A protein surface built of strands and loops sets a binder a mixed chemical problem: nonpolar side chains lie among charges and exposed backbone groups, and covering the former can strip water from the latter. The site studied here, on an AraC-type arabinose-binding/dimerisation domain-containing protein from an unclassified Halothiobacillus, was of this kind.

Target sequence: MRGVHPVIRVSIMAESARQKSKKQRLRHPYVRHRALSAAEILGDHASKRMLLPETAWGLSVHELELPCGAQTCALGEHDQEIIWQITAGSGLMMLGAEQFAVVPGDVIYIQPDTAHSIRSMASTPLRINCIRHARCFSSP

Starting design, a helical minibinder of 85 residues: MSRRDADESPAEAFLFLAEVFKALKRGEKPSEEDQERVLRIFRREYPGIAPEAEEAFREAAGAGSPEERRRAAREALRTVNRWSS

All structures and effects on binding described here were inferred by computation, not observed in experiments. The starting design met the target mainly through helices 2 and 5 and the region around the loop between helices 3 and 4. Each step edited the parent, meaning the best design so far, and its edits were carried forward only if the result improved on that parent.

## Step 1: A11N/Y46V

A11N/Y46V was predicted to diminish binding greatly. In helix 2, N11 still touched target M94 and added Q99. In the loop, Y46 had lain across target Q71, T72 and C73, whereas valine reached only C73, and nearby backbone hydrogen bonds disappeared. The smaller loop residue was a plausible cause, though it was not tested alone.

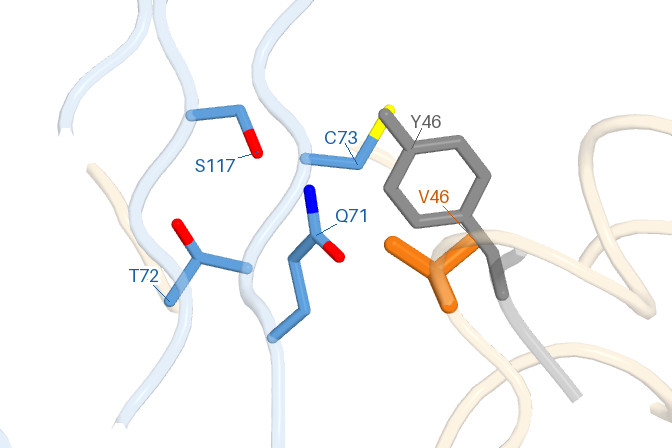
Y46V, with the old side chain in gray, the new in orange, and target Q71, T72, C73 and S117 in blue. Dashes in these pictures mark polar contacts in a single prediction; the text goes by what most predictions agree on, which may be fewer bonds.

## Step 2: S84I

S84I, at the end of helix 5, gave a poorer predicted binder. Isoleucine rested against target T72, but the serine's backbone hydrogen bond to target R132 was lost, apparently an unfavorable exchange in this parent.

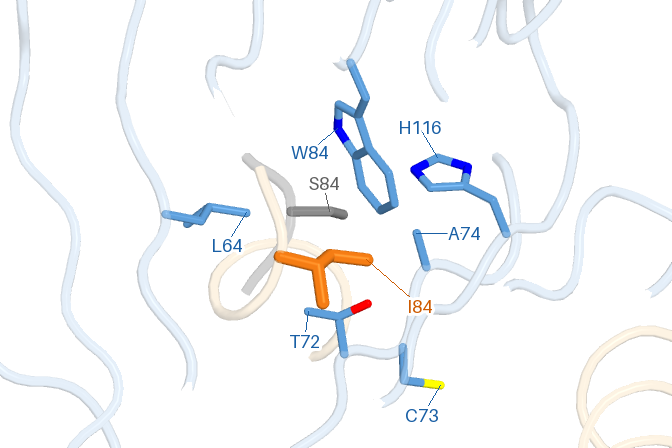
S84I beside target L64, T72, C73, A74, W84 and H116.

## Step 3: D34E/R74L/A76L/N81A

Predicted binding was far weaker with D34E/R74L/A76L/N81A. Binder positions 34 and 76 had no lasting target contact before or after. In helix 5, R74L removed a salt bridge to target E77, and N81A removed hydrogen bonds to the backbone of target L75 and G76. Either polar loss could have mattered.

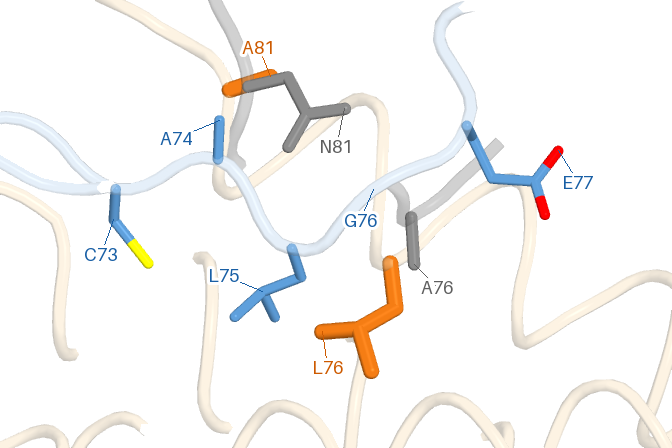
N81A and A76L near target C73 through E77.

## Step 4: W83F

W83F left predicted binding essentially unchanged. The helix 5 tryptophan had covered target G43, while phenylalanine only grazed L42 and G43. The larger ring seemed dispensable here, but with nothing gained, the parent kept it.

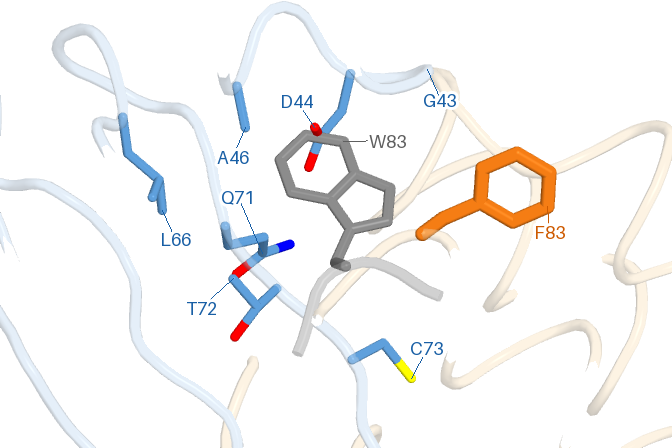
W83F with target G43, D44, A46, L66 and T72.

## Step 5: P47V

P47V, in helix 4, underperformed in silico. The proline's faint contact with target D44 vanished, along with the backbone hydrogen bond from binder G48 to D44. Proline's rigid ring may have helped position its neighbor.

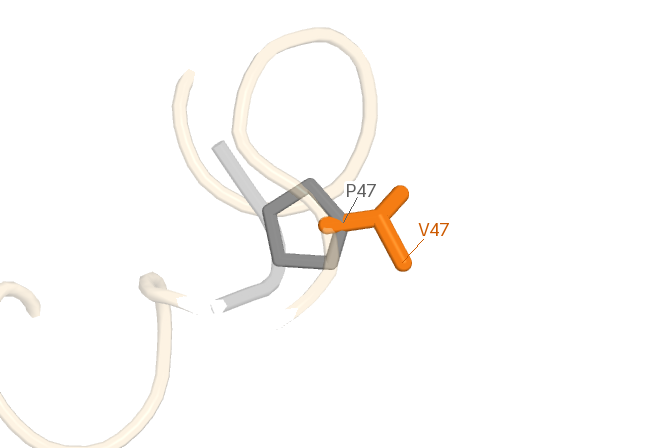
P47V, with no target residue near enough to be drawn.

## Step 6: A11L/A18V/F21M/R82Y

A11L/A18V/F21M/R82Y was predicted to boost binding and became the parent. In helix 2, L11 reached target Q99 as well as M94, while V18 and M21 kept their predecessors' contacts. In helix 5, where arginine had found no steady partner, Y82 hydrogen-bonded to target E40 and, through its backbone, to K48. Together the edits apparently outweighed the loss of a salt bridge to target D113 and a hydrogen bond to D44.

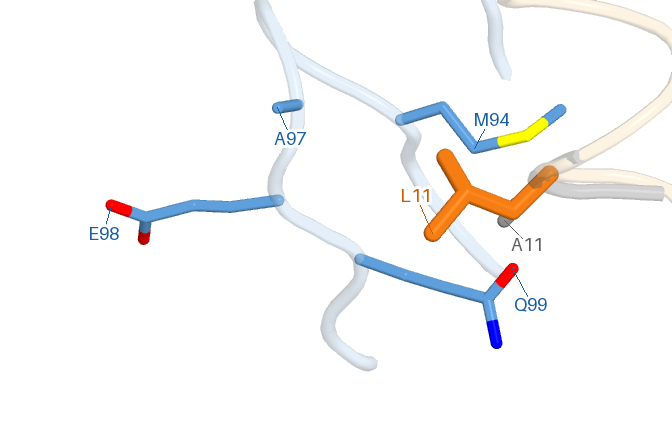
A11L beside target M94, A97, E98 and Q99.

## Step 7: L15V/N81S

By the model, L15V/N81S was much less likely to bind. V15 preserved the contact with target A97, but S81 only brushed the surface where asparagine had hydrogen-bonded to the backbone of target L75 and G76. Serine, though polar, was probably too short to replace the amide.

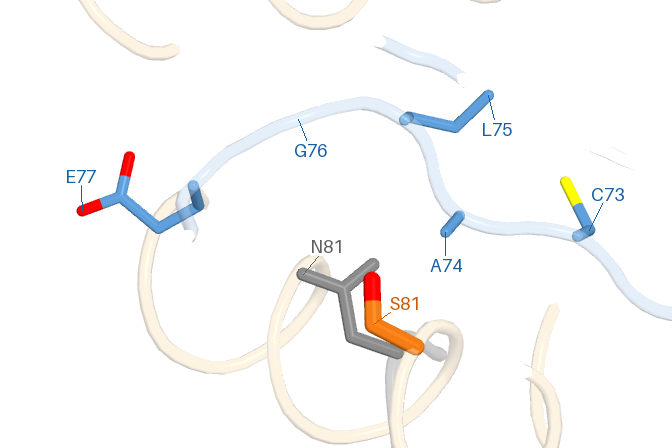
N81S facing target C73 through E77.

## Step 8: M21F/K25R

M21F/K25R outperformed the parent in silico and replaced it. The restored F21 lay against target L75, as methionine had. Further along helix 2, lysine had paired with target E77 alone, whereas R25 formed salt bridges with both E77 and D113, plausibly because its guanidinium group is broader. Binder V18 also settled onto target A115. Neither edit was tested separately.

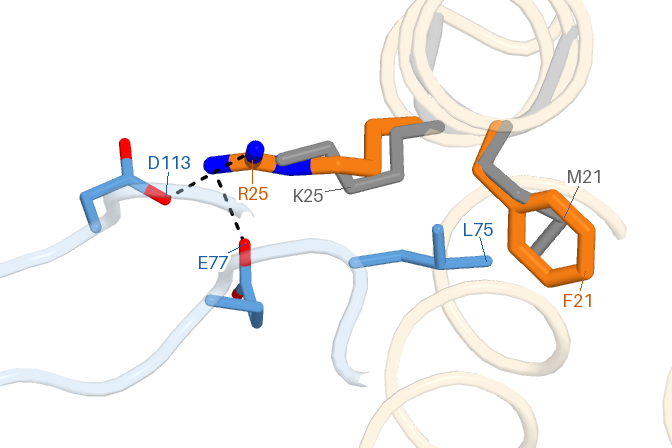
K25R and M21F with target L75, E77 and D113.

## Step 9: Y46P/S84R

Y46P/S84R produced a far poorer predicted binder. Proline gave up the tyrosine's hold on target Q71, T72 and C73, and R84, like the serine before it, made only glancing contacts. The whole binder shifted, and its hydrogen bonds to target Q71 and E40 broke, so the damage was hard to assign to either edit.

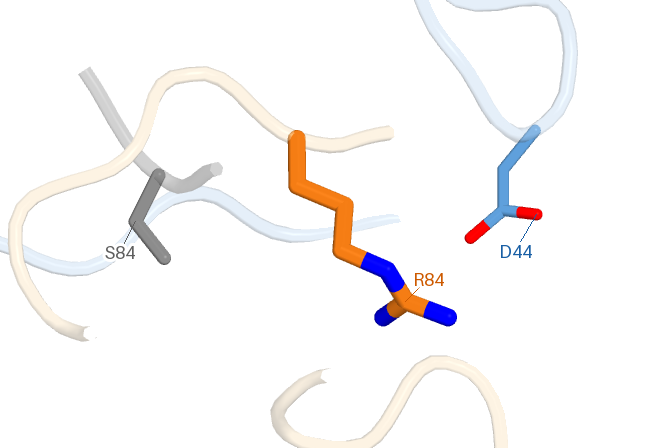
S84R near target D44, with the old binder laid onto the new pose.

## Step 10: L17A/E45W/G48L/Y82I

Predicted binding weakened sharply with L17A/E45W/G48L/Y82I. A17 no longer reached target L75, W45 lost a salt bridge to target R119 and a backbone hydrogen bond to Q71, and I82 lacked the hydroxyl to bond with target E40. New packing of L48 against target G43, D44 and A46 evidently did not compensate.

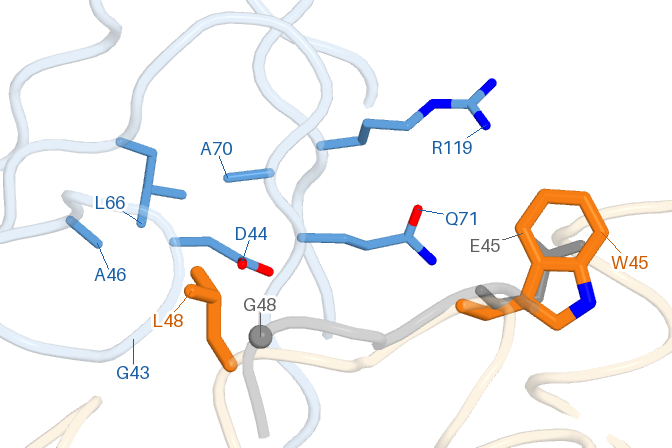
G48L and E45W among target G43, D44, A46, Q71 and R119.

## Step 11: Y46K

Y46K alone was predicted to diminish binding severely. Lysine touched target Q71 and hydrogen-bonded to its backbone but no longer covered T72 or C73, and binder E45 lost its own bond to Q71. A slender charged chain appeared to be a poor substitute for a flat ring on this strand.

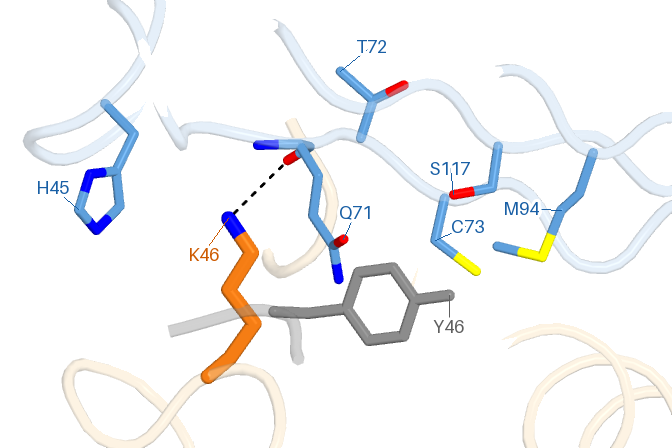
Y46K beside target Q71, T72, C73 and S117.

## Step 12: F14L/V18P/F21Y/I49L

F14L/V18P/F21Y/I49L underperformed by a wide margin in silico. L14 kept most of the phenylalanine's partners but lost target L75, which P18 and Y21 both touched; L49 had no stable contact. Packing against target A97 and A74 also disappeared. Proline may have strained helix 2, although its effect could not be separated from the others.

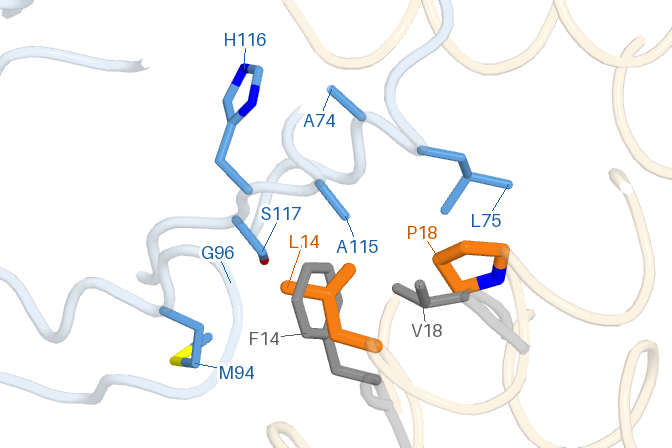
F14L and V18P with target L75, M94, A115, H116 and S117.

## Step 13: F14L/F21W/E28R/N81A

The model made F14L/F21W/E28R/N81A far less likely to bind. Of the broad patch under binder F14, leucine retained only target S117, and A81 lost all of the asparagine's contacts. W21 stayed on target L75 and loop position 28 remained without a partner, which pointed toward binder positions 14 and 81.

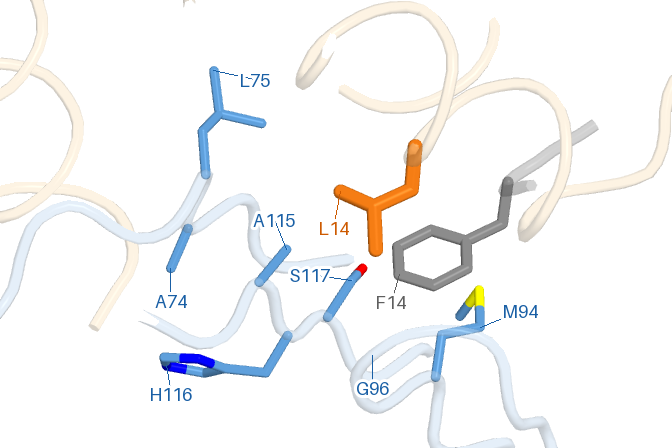
F14L against target L75, M94, A115, H116 and S117.

## Step 14: Y46F/Y82R/S84R/S85L

With Y46F/Y82R/S84R/S85L, predicted binding was weaker. F46 preserved the ring's packing, and R84 leaned on target T72. However, R82 lost the hydrogen bonds to target E40 and K48, while the terminal L85 exchanged backbone bonds to target H62 and R132 for contact with W84. These polar losses offered the likelier explanation.

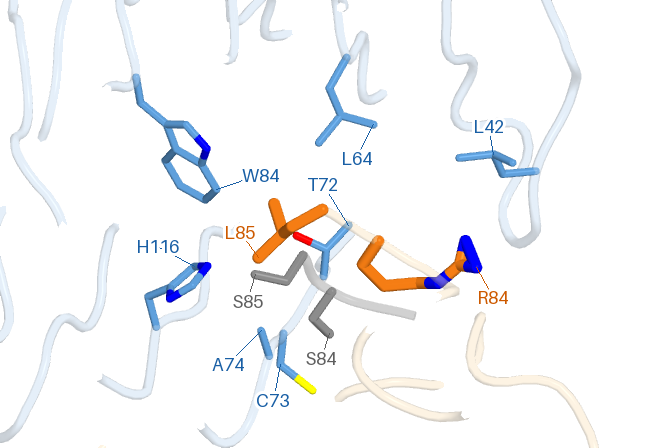
S84R and S85L near target T72, C73, W84 and H116.

## Step 15: S85E

S85E performed about as well as the parent in silico and was not retained. Its backbone still bonded to target H62, with K48 replacing R132 as a partner. Reliance on backbone atoms may explain why the added charge mattered little.

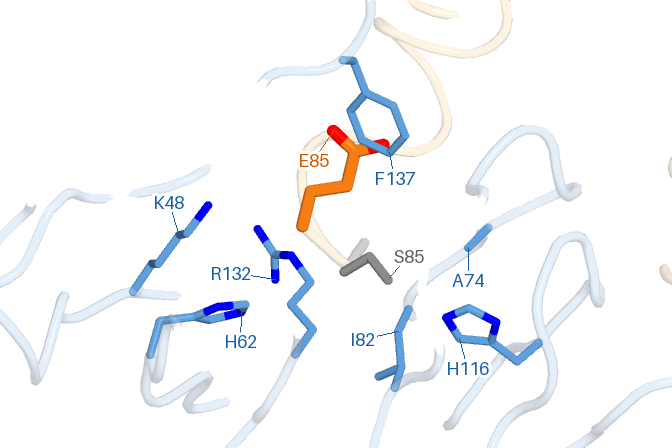
S85E with target K48, H62 and R132.

## Step 16: L15Y/L17E

L15Y/L17E, both in helix 2, made a much poorer predicted binder. Tyrosine only skimmed target A97, where leucine had fitted closely. E17 still touched target L75, but placing a carboxylate against that nonpolar side chain probably carried a desolvation cost.

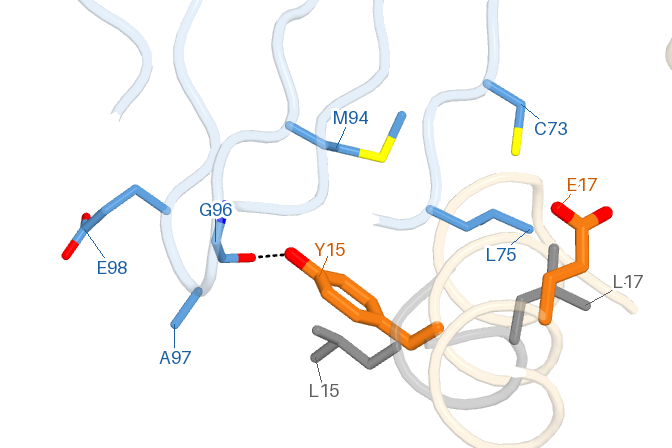
L15Y and L17E beside target C73, L75, G96, A97 and E98.

## Step 17: S84I

S84I, now made in the parent from step 8, was predicted to boost binding and was kept. Where serine had sat loosely, isoleucine nestled among target T72, C73, W84 and H116, and its backbone bonded to H62. Binder Y46, G48 and W83 gained hydrogen bonds to target S117, D44 and H62, respectively, though S85 lost its bond to H62. The contrast with step 2 suggested that the intervening edits had changed how the end of helix 5 sat.

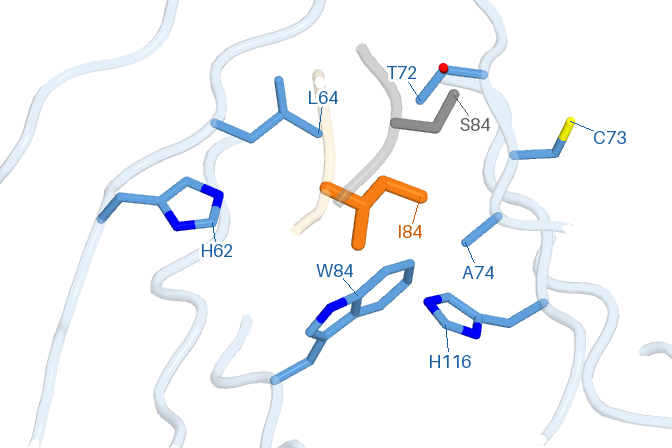
S84I among target H62, T72, C73, W84 and H116.

## Step 18: Y46L

Predicted binding was much weaker after Y46L. Leucine kept target Q71 and C73 but lost T72 and the hydrogen bond to S117, and the backbone bonds from binder E45 and G48 also broke. Hydrophobicity alone seemed insufficient in this loop.

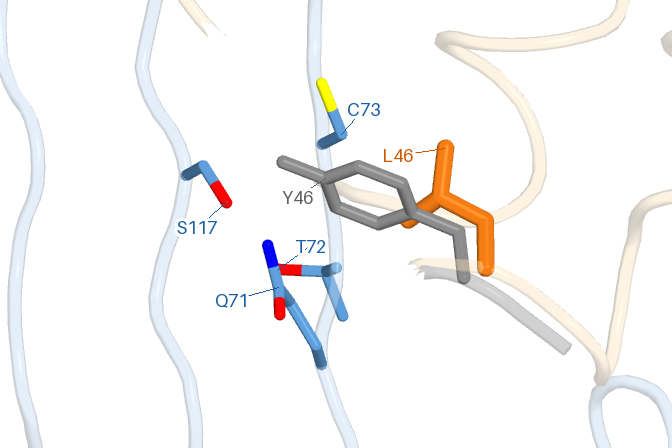
Y46L with target Q71, T72, C73 and S117.

## Step 19: L17Y

L17Y underperformed heavily in silico. Tyrosine touched target C73 in addition to L75, but binder F14 lost target L75, R25 lost target D113, and Y46 lost target T72. The bulkier ring probably displaced neighboring parts of the interface.

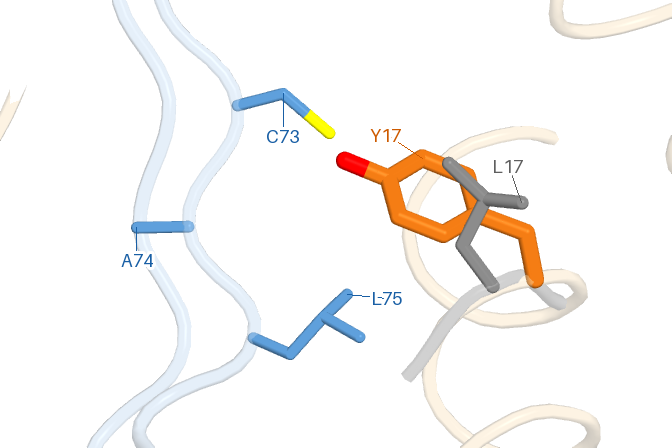
L17Y beside target C73, A74 and L75.

## The resulting design

The best design was that of step 17, a far better predicted binder than the start, with a confidently modelled interface. It carried A11L/A18V/K25R/R82Y/S84I, position 21 having returned to phenylalanine.

Final sequence: MSRRDADESPLEAFLFLVEVFKALRRGEKPSEEDQERVLRIFRREYPGIAPEAEEAFREAAGAGSPEERRRAAREALRTVNYWIS

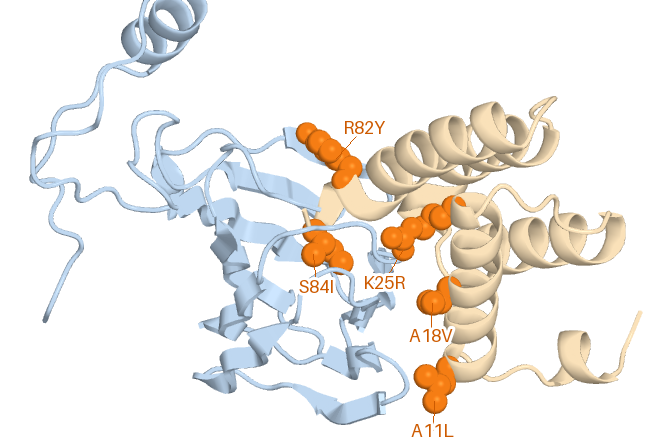
The final complex, with the target in pale blue, the binder in pale orange, and side chains that differ from the start as orange spheres.

The predictions favored a fitted nonpolar face around target L75, supplied by binder F14, L17, F21, L77 and V80 and extended by L11, L15 and V18 toward target M94, A97 and A115. They also favored an aromatic ring at binder position 46, across target Q71 to C73. Tyrosine could additionally bond to target S117, while phenylalanine kept the packing but was never tested alone.

The preferred polar groups had specific partners: N81 for the backbone of target L75 and G76, R25 for target E77 and D113, R74 for target E77, and Y82 for target E40, although this evidence came from combined edits. Isoleucine at binder position 84 helped only in the later background, and positions 83 and 85 tolerated phenylalanine and glutamate, respectively.

The model disfavored designs that replaced the ring at binder position 46 with a nonaromatic residue, shortened F14 or N81, exchanged P47 for valine, or made L17 smaller, charged or bulkier. Overall, it favored added contact that left the packing around target L75 and the neighboring strand intact.